# Refining a minibinder against a tRNA methyltransferase

The target is tRNA (guanine-N(1)-)-methyltransferase from Crocosphaera subtropica.

Target sequence: MNIDVITLFPDFFTSGLQSGLLGKALANHIATVNLINPRDFALDKHHRVDDIPYGGGVGMVLKPEPIFAAVNSVHRLPSTQVILLTPQGSPLTQTTLQDLSTNYQQLILICGHYEGVDERIRYLADREISLGDFILTCGEIPALALINGVVRLLPGTVGKVESLKAESFEDGLLDYPQYTRPAVFQDWQIPEVLRSGNHQLIAQWRKEQQIQRTQQRRPDLWEKFEERRKQKIEDRKHEQAE

Starting binder, 77 residues: MDIRAEKLKGKEPGIPYFLLVSDYDGRPVYYVWVFRDQGNGRYEPIEIHEFDTEEELERYLAEQGIVERTPVDYRRR

Predicted complex (target, then binder):
């Protein structure tokens, strides 16, 4: 997979792309990440990439021309997705990461100013993605998160067990509690079911924990899960009725 | 207004061009990026040109030997 990042701050990515499993995956060519600086496409000799806003206001707005040229400097593969990182976008989810890792050979990520980009930059994007309902200083943080999550799902980055855990989050439930040795730590014992060796009881306990945790901590996720569950039941009824 | 952009090809196969037209309060400006193929799936900008009229633009494009022009549509309906 090819990932091309349009960024005014290429040095932001130095340690994030070199470290851990992501750094290993890139070194092994599971994916390629290229950093493209819009300043190299700036229209004047001063390499200006922003200007004052129409209608007034404080601060500067990222100009469309250097961004359009930078995106157009990328060779398009047959299946490409152009993504603008913006708080105005749809939330980044595990489902989104699975779609991006499965269906595209190339991602082009546009890192904008969270203080302003010319609205017409949106016309380059197939998607606008937000990290969450909060404001950041830059789009580079969401871009690195997206790169990490997508590359993690590519064949060869992680073992099969970790890929199965990614599939578990497809249901939108929080994860079950995990324990490792020792069985007793500071008089705190692990749940007895995990010592039982009974895989069916362990799986049932894990599902119950996911449900309870999601209901208590994330009632919004629980509501979405119930809606999907009801829809699946309704779909099976229509299939049986045919 | 619609965004006018074109991908251009000249005589040199490793030297693509990108045309973009901007409007500054009723005054069109014609921008041409000249690229060089890096051999890594990316083009490096080697020249950036600005023209105040379509006549200047078309004269430049003729001088560069542009043989193919492909409009780029940034809006889908």
């Amino acid at each position: 997979m090819n990932i091309d990042v349009i960024t005014l701050f290429p040095d932001f990515f130095t340690s994030g792309l070199q470290s851990g499993l992501l750094g290993k995956a890139l070194a092994n060519h599971i994916a390629t990440v290229n950093l493209i600086n819009p300043r190299d496409f700036a229209l004047d000799k001063h390499h200006r990439v922003d200007d004052i806003p129409y209608g007034g206001g404080v601060g500067m707005v990222l100009k469309p021309e250097p961004i359009f040229a930078a995106v157009n400097s990328v060779h398009r593969l047959p299946s490409t997705q152009v993504i603008l990182l913006t708080p105005q976008g749809s939330p980044l989810t595990q489902t989104t990461l699975q779609d991006l890792s499965t269906n595209y050979q190339q991602l082009i990520l546009i890192c904008g100013h969270y203080e302003g980009v010319d609205e017409r930059i949106r016309y380059l994007a197939d998607r606008e993605i937000s990290l969450g309902d909060f404001i950041l200083t830059c789009g580079e943080i969401p871009a690195l998160a997206l790169i990490n999550g997508v590359v993690r799902l590519l064949p060869g980055t992680v073992g099969k067990v970790e890929s199965l855990k990614a599939e578990s989050f497809e249901d939108g439930l929080l994860d079950y509690p995990q324990y490792t040795r020792p069985a007793v730590f500071q008089d705190w014992q692990i749940p007895e079911v995990l010592r039982s060796g009974n895989h069916q009881l362990i799986a049932q306990w894990r599902k119950e924990q996911q449900i309870q945790r999601t209901q208590q901590r994330r009632p919004d996720l629980w509501e979405k899960f119930e809606e999907r569950r009801k829809q699946k039941i309704e779909d099976r009824k229509h299939e049986q009725a045919e | 207004m619609d965004i006018r952009a074109e991908k251009l090809k000249g005589k040199e196969p490793g030297i693509p061009y990108f045309l973009l037209v901007s409007d500054y309060d009723g005054r069109p400006v014609y921008y041409v990026w000249v690229f060089r193929d890096q051999g890594n799936g990316r083009y490096e900008p080697i020249e950036i040109h600005e023209f105040d009229t379509e006549e200047e633009l078309e004269r430049y494009l003729a001088e560069q030997g542009i043989v193919e022009r492909t409009p780029v549509d940034y809006r889908r309906r």

The site is largely helical. It includes the target's nonpolar F41, L43, F68 and A69, aromatic Y123, acidic D44 and E65, and polar N72, S73 and H75. All structures and binding effects described here are predicted by computation, and none comes from an experiment.

Each candidate mutates the template, meaning the best binder so far, and its mutations carry forward only if it becomes the new template.

## Candidate 1

Problem: Binder F18, on strand 2, rests against target F68, A69 and N72, while loop residue D25 grazes target Y54. What do F18H and D25M do?

Solution: They bring a large predicted loss, and no reliable complex emerges. Polar histidine may suit the nonpolar patch poorly, though the two mutations are not separated.

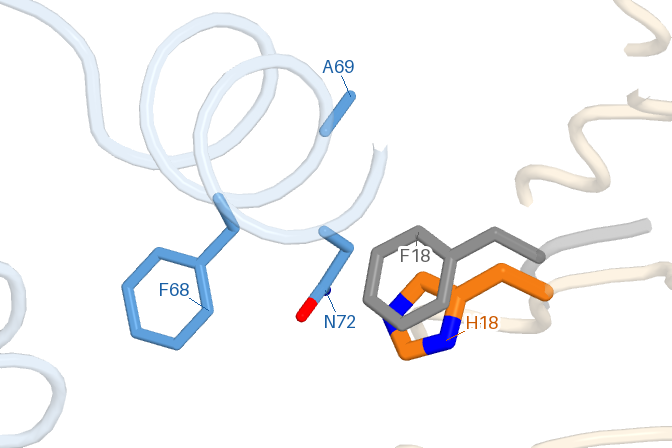
F18H beside target F68, A69 and N72, with the old side chain gray, the new one orange and target residues blue. Throughout, dashed lines are the polar contacts of just the one model drawn; some don't hold up in repeat predictions, and the text doesn't count them.

## Candidate 2

Problem: In the binder's loops, I3 touches target F68 and Y123, and R75 has no lasting partner. How do I3M and R75M fare?

Solution: The pair is predicted to be tolerated, and the template stays. M3 keeps target F68 and trades Y123 for R120, while M75 brushes target Y123. Methionine plausibly supplies similar nonpolar contact at position 3.

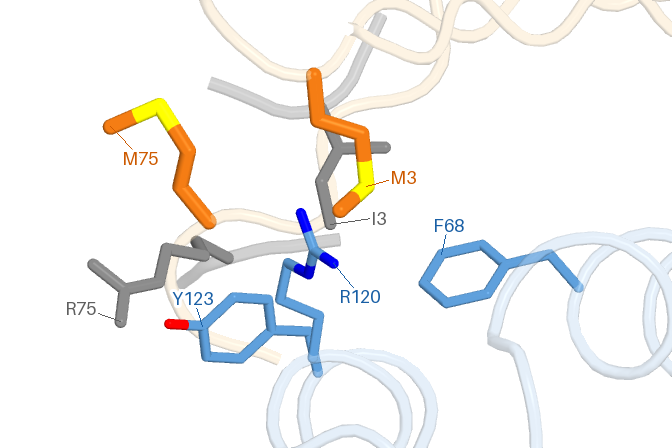
I3M and R75M with target F68, R120 and Y123.

## Candidate 3

Problem: Binder Y43, on strand 4, lies against target S73 and H75, with a backbone hydrogen bond to S73 and another hydrogen bond to H75. What follows from Y43L?

Solution: It ranks better and becomes the template. Leucine keeps the packing and backbone bond but loses the bond to target H75, and binder R42 gains one to target N34. Nonpolar fit apparently matters more here than the tyrosine hydroxyl.

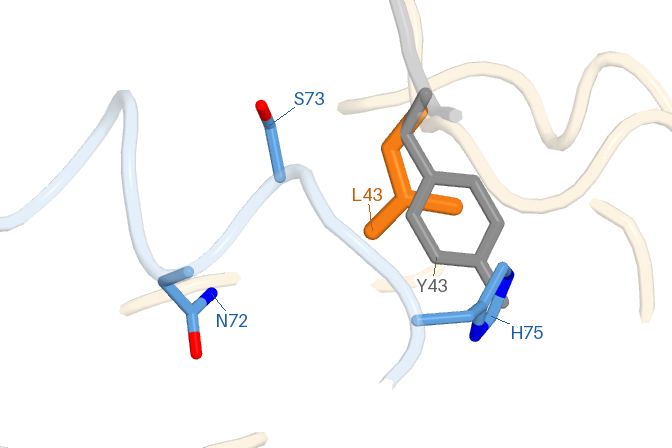
Y43L with target N72, S73 and H75.

## Candidate 4

Problem: Binder I48, on strand 4, contacts target F41. How does I48F compare?

Solution: It is computed to be unfavorable. The ring meets target L43 instead of F41, and binder F35 loses target S73. Binder R75 gains a salt bridge to target D126, but it and binder R76 approach target arginines. In this template, those shifts may cost more than they return.

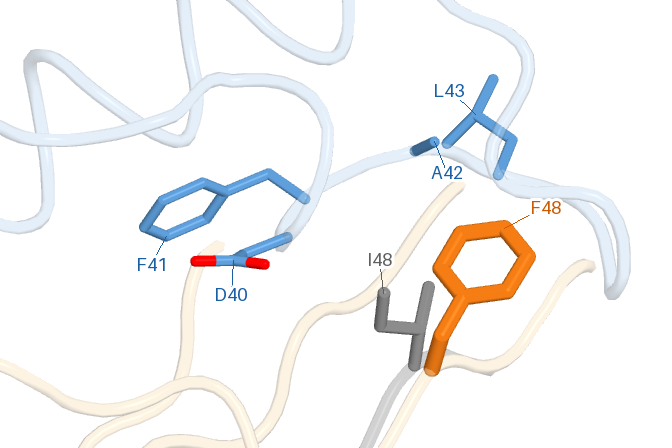
I48F with target D40, F41, A42 and L43.

## Candidate 5

Problem: Binder Y31, on strand 3, meets target L43 and E65, and P45, on strand 4, meets target F41. What about Y31L with P45M?

Solution: A slight predicted loss results. Both positions keep their partners and contacts appear elsewhere, but binder W33 loses target L43 and binder R42 loses target N34. These indirect losses might tip the balance.

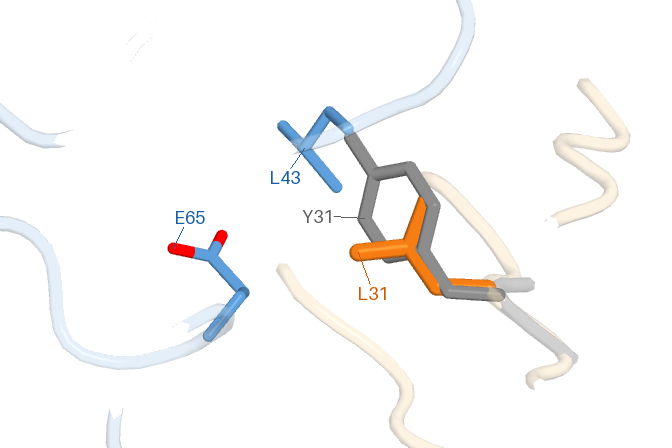
Y31L with target L43 and E65.

## Candidate 6

Problem: Binder I3 and F18 share target F68, K7 on strand 1 skims target N72, and Y31 contacts target L43 and E65. How do I3L, K7I, F18L and Y31F rank together?

Solution: They rank worse. F31 keeps its partners, but L3 and I7 make no stable contact, and L18 holds only target A69 and N72. Reduced coverage of target F68 is a plausible cause.

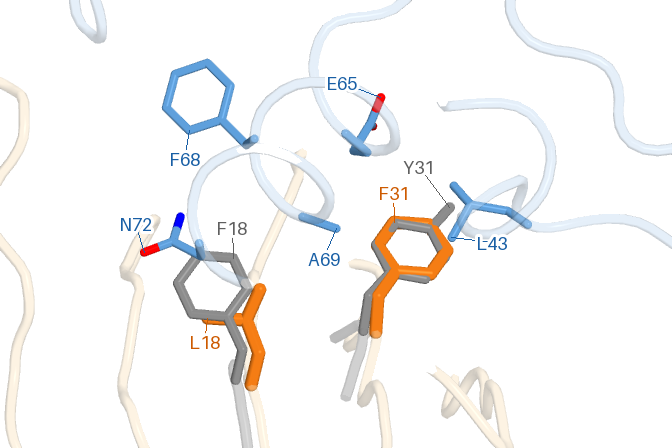
F18L and Y31F with target L43, E65, F68, A69 and N72.

## Candidate 7

Problem: Binder loop residue R42 hydrogen-bonds to target N34 and lies along N34 and I36. What does the charge reversal R42D do?

Solution: The calculation disfavors it. Aspartate bonds to the backbone of target H75, while the old contacts vanish, as does binder G41's backbone bond to H75. The short side chain probably cannot match arginine's reach.

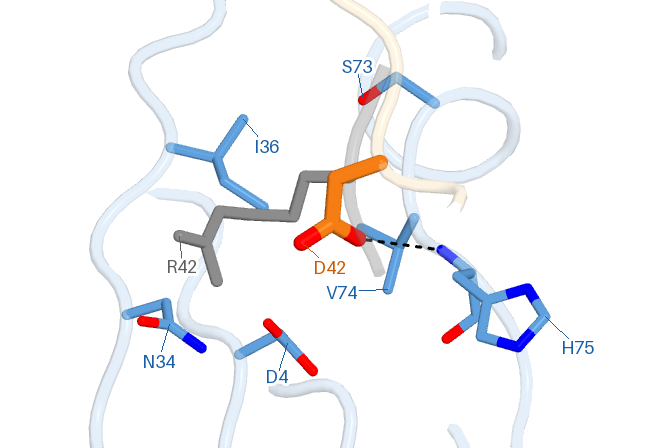
R42D with target N34, I36 and H75.

## Candidate 8

Problem: Binder W33, on strand 3, hydrogen-bonds to the target's F41 backbone and touches its L43, E65 and A69. Binder K7 grazes target N72, while V32 and G65 lack steady partners. What comes of K7L, V32S, W33Y and G65P?

Solution: The set is predicted to be severely damaging, leaving no dependable binding arrangement. Tyrosine may fail to replace tryptophan, or serine and proline may disturb the binder's fold.

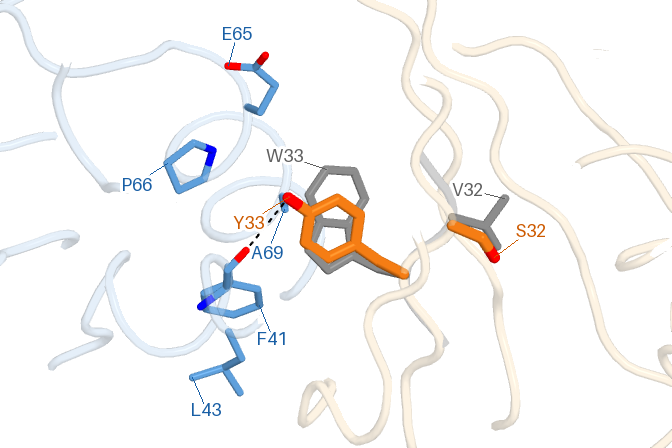
W33Y and V32S with target F41, L43, E65 and A69.

## Candidate 9

Problem: Binder P45 and I48 both touch target F41, K7 skims target N72, and P16 on strand 2 has no regular partner. How do K7L, P16E, P45V and I48F fare?

Solution: They give a predicted gain, and all four enter the template. E16 hydrogen-bonds to target H75, V45 spans target F41 and L43, F48 meets target L43 and D44, and L7 still only skims. Since I48F alone ranked worse, the benefit likely comes from its companions or from the combination.

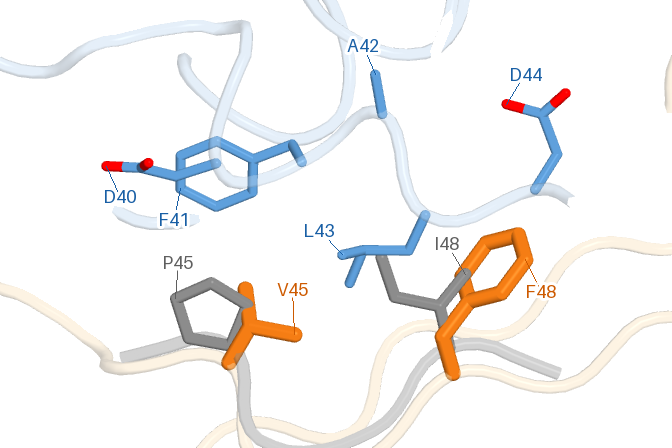
I48F and P45V with target F41, L43 and D44.

## Candidate 10

Problem: Binder Y24, on strand 2, hydrogen-bonds to target E65, and loop residue D73 has no stable contact. What is the effect of Y24R and D73R?

Solution: The pair is computed to be slightly favorable and joins the template. Neither arginine steadily engages the target, although binder R76 now rests on target Y123. The contacts do not clearly explain the gain.

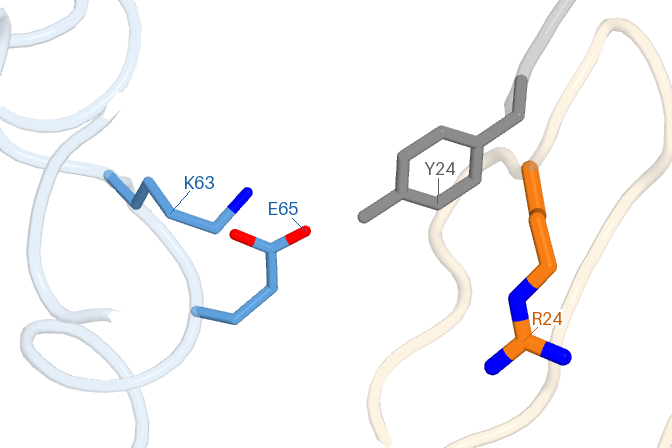
Y24R with target K63 and E65.

## Candidate 11

Problem: Binder I3 touches target F68 and Y123, F48 touches target L43 and D44, and strand residues K9 and T70 have no lasting partners. Where do I3F, K9R, F48I and T70I rank?

Solution: They rank about level with the template, which stays. F3 adds target R120, I48 returns to target F41, and R9 and I70 remain unengaged. Binder L20 and Y74 lose target F68 and Y123 respectively, perhaps offsetting the additions.

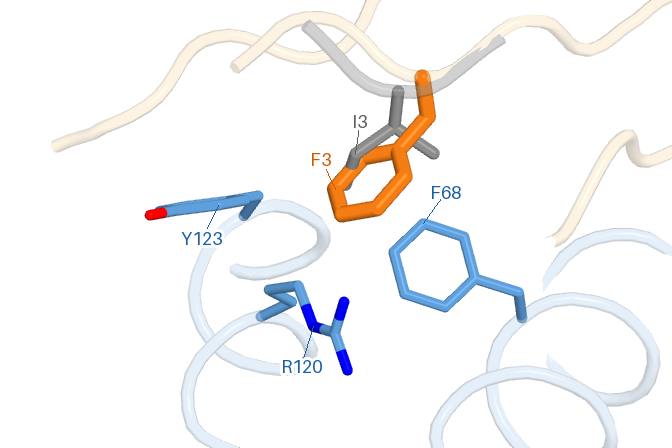
I3F with target F68, R120 and Y123.

## Candidate 12

Problem: Binder F48 sits against target L43 and D44. What does the reversal F48I do alone?

Solution: It is computed to be neutral, so F48 remains. Isoleucine contacts target F41, and binder Y31 and W33 regain target L43. In this template the two packing arrangements seem interchangeable.

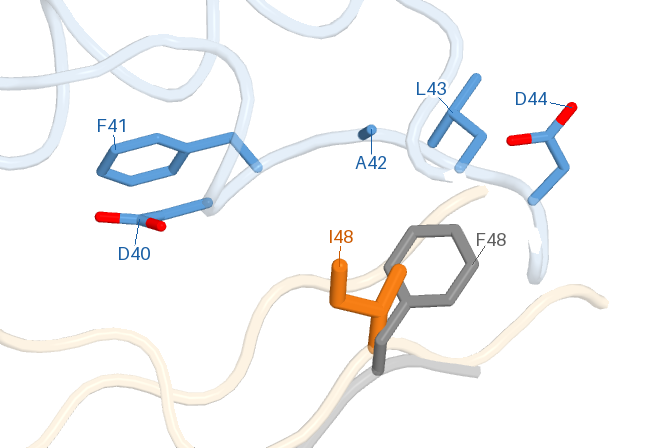
F48I with target F41, L43 and D44.

## Candidate 13

Problem: Binder W33 engages target F41, E65 and A69, and R42 engages target N34 and I36. Binder F48 touches target L43 and D44, and loop residue R76 touches target Y123. What follows from W33I, R42Q, F48S and R76Y?

Solution: The candidate ranks far worse and cannot be placed reliably. Isoleucine lacks tryptophan's broad ring and hydrogen-bond donor, a possible cause among four simultaneous changes.

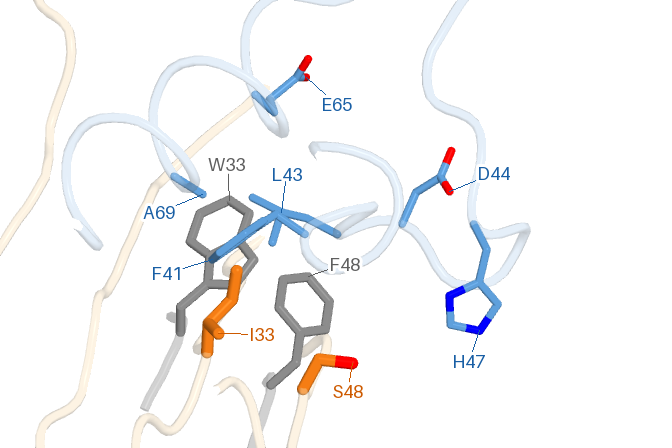
W33I and F48S with target F41, L43, D44, E65 and A69.

## Candidate 14

Problem: Binder I3 and F18 meet target F68, F35 on strand 3 meets target F41 and S73, and R75 brushes target Y123. How do I3W, F18T, F35H and R75Y fare?

Solution: They are strongly disfavored by the calculation, which finds no convincing complex. Making two phenylalanine positions polar may remove important packing, and tryptophan could crowd position 3.

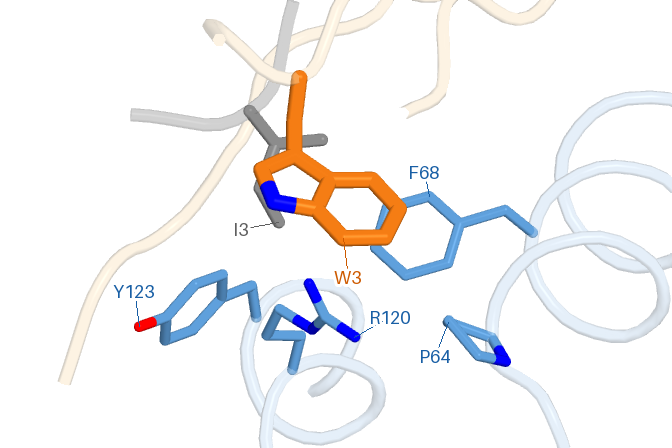
I3W with target P64, F68, R120 and Y123.

## Candidate 15

Problem: Binder E50, on strand 4, lies against target D44. What does E50R do?

Solution: It produces a predicted loss. Arginine finds no steady partner, and binder F48 also loses target D44. Repulsion from neighboring target K45 might cancel the expected attraction to D44.

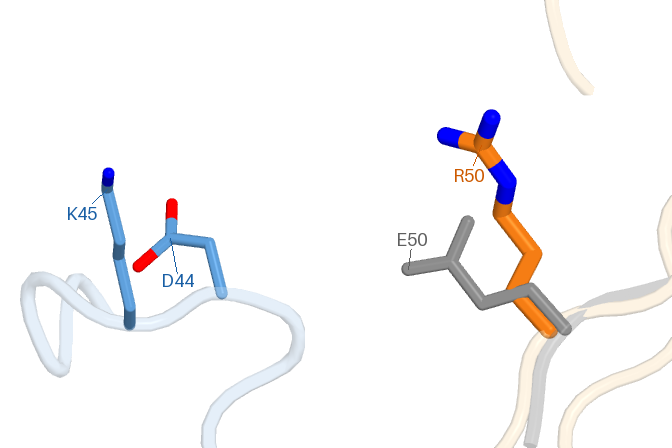
E50R with target D44 and K45.

## Candidate 16

Problem: Binder W33 bonds to the backbone of target F41, and loop residue G41 to that of target H75. Binder R76 touches target Y123, and R77 grazes target D126. What about W33I, G41L, R76M and R77E?

Solution: The predicted loss is large, and the binder's position becomes uncertain. Removing W33 is again a suspect, though replacing glycine could also strain its loop.

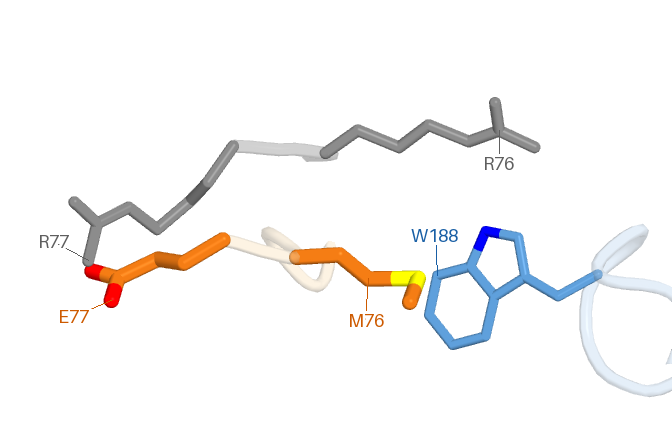
R76M and R77E with target W188, the old binder overlaid on the new pose.

## Candidate 17

Problem: Binder W33 bridges target F41, E65 and A69, while R76 rests on target Y123. How do W33K and R76N compare?

Solution: They are computed to be highly unfavorable, with no trustworthy placement. Lysine could in principle pair with target E65, but probably cannot replace the flat ring. R76N may also contribute.

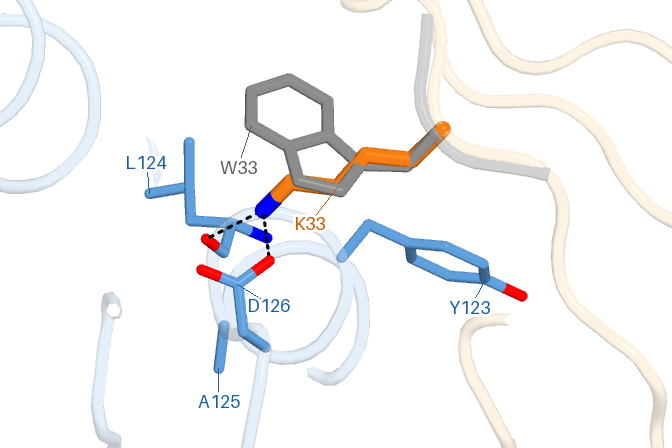
W33K with target Y123, L124, A125 and D126, the old binder overlaid on the new pose.

## Candidate 18

Problem: Binder F48 lays its ring against target L43 and D44. What happens with F48N?

Solution: It is predicted to be tolerated, and the template is unchanged. Asparagine hydrogen-bonds to target D44 and to the backbone at A42 and D44. Polar bonds apparently compensate for the ring's packing.

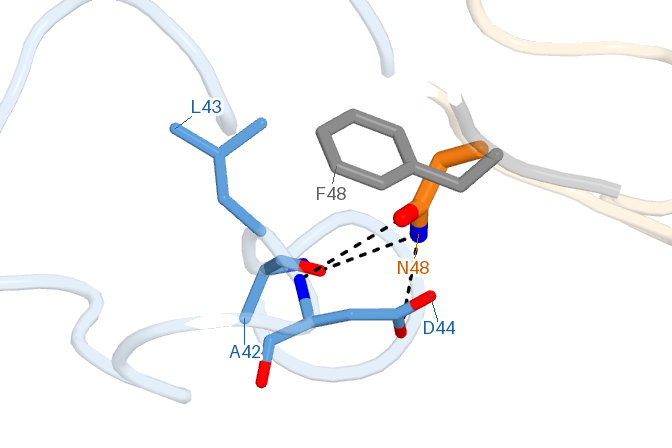
F48N with target A42, L43 and D44.

## What the target wants

The best design is candidate 10, which ranks far better than the start and has a moderately confident predicted interface. It carries K7L, P16E, Y24R, Y43L, P45V, I48F and D73R.

Final binder: MDIRAELLKGKEPGIEYFLLVSDRDGRPVYYVWVFRDQGNGRLEVIEFHEFDTEEELERYLAEQGIVERTPVRYRRR

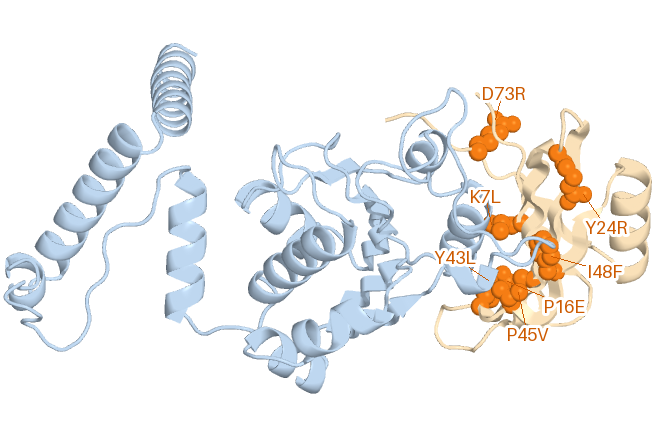
The final complex, with the target pale blue, the binder pale orange and side chains that differ from the start as orange spheres.

The predictions favor a nonpolar, aromatic-rich binder face. Binder I3, F18, L20 and Y74 surround target F68, F35 and V45 cover target F41, and W33 combines packing with a hydrogen bond to the target backbone. Every candidate replacing binder F18, W33 or F35 ranks worse, although each also carries other mutations.

Around this core, the calculation prefers leucine to tyrosine at binder position 43, arginine to aspartate at 42, and glutamate to arginine at 50. Binder G41 and L43 bond through their backbones to target H75 and S73, while binder E16 and S22 hydrogen-bond to target H75 and E65. There is latitude at binder position 48, where the final template accepts phenylalanine, isoleucine or asparagine, and apparently at position 3, where methionine and phenylalanine both keep target F68.

The predictions argue against smaller or polar replacements for binder F18, W33 and F35, and against reversing the charge at binder position 42 or 50.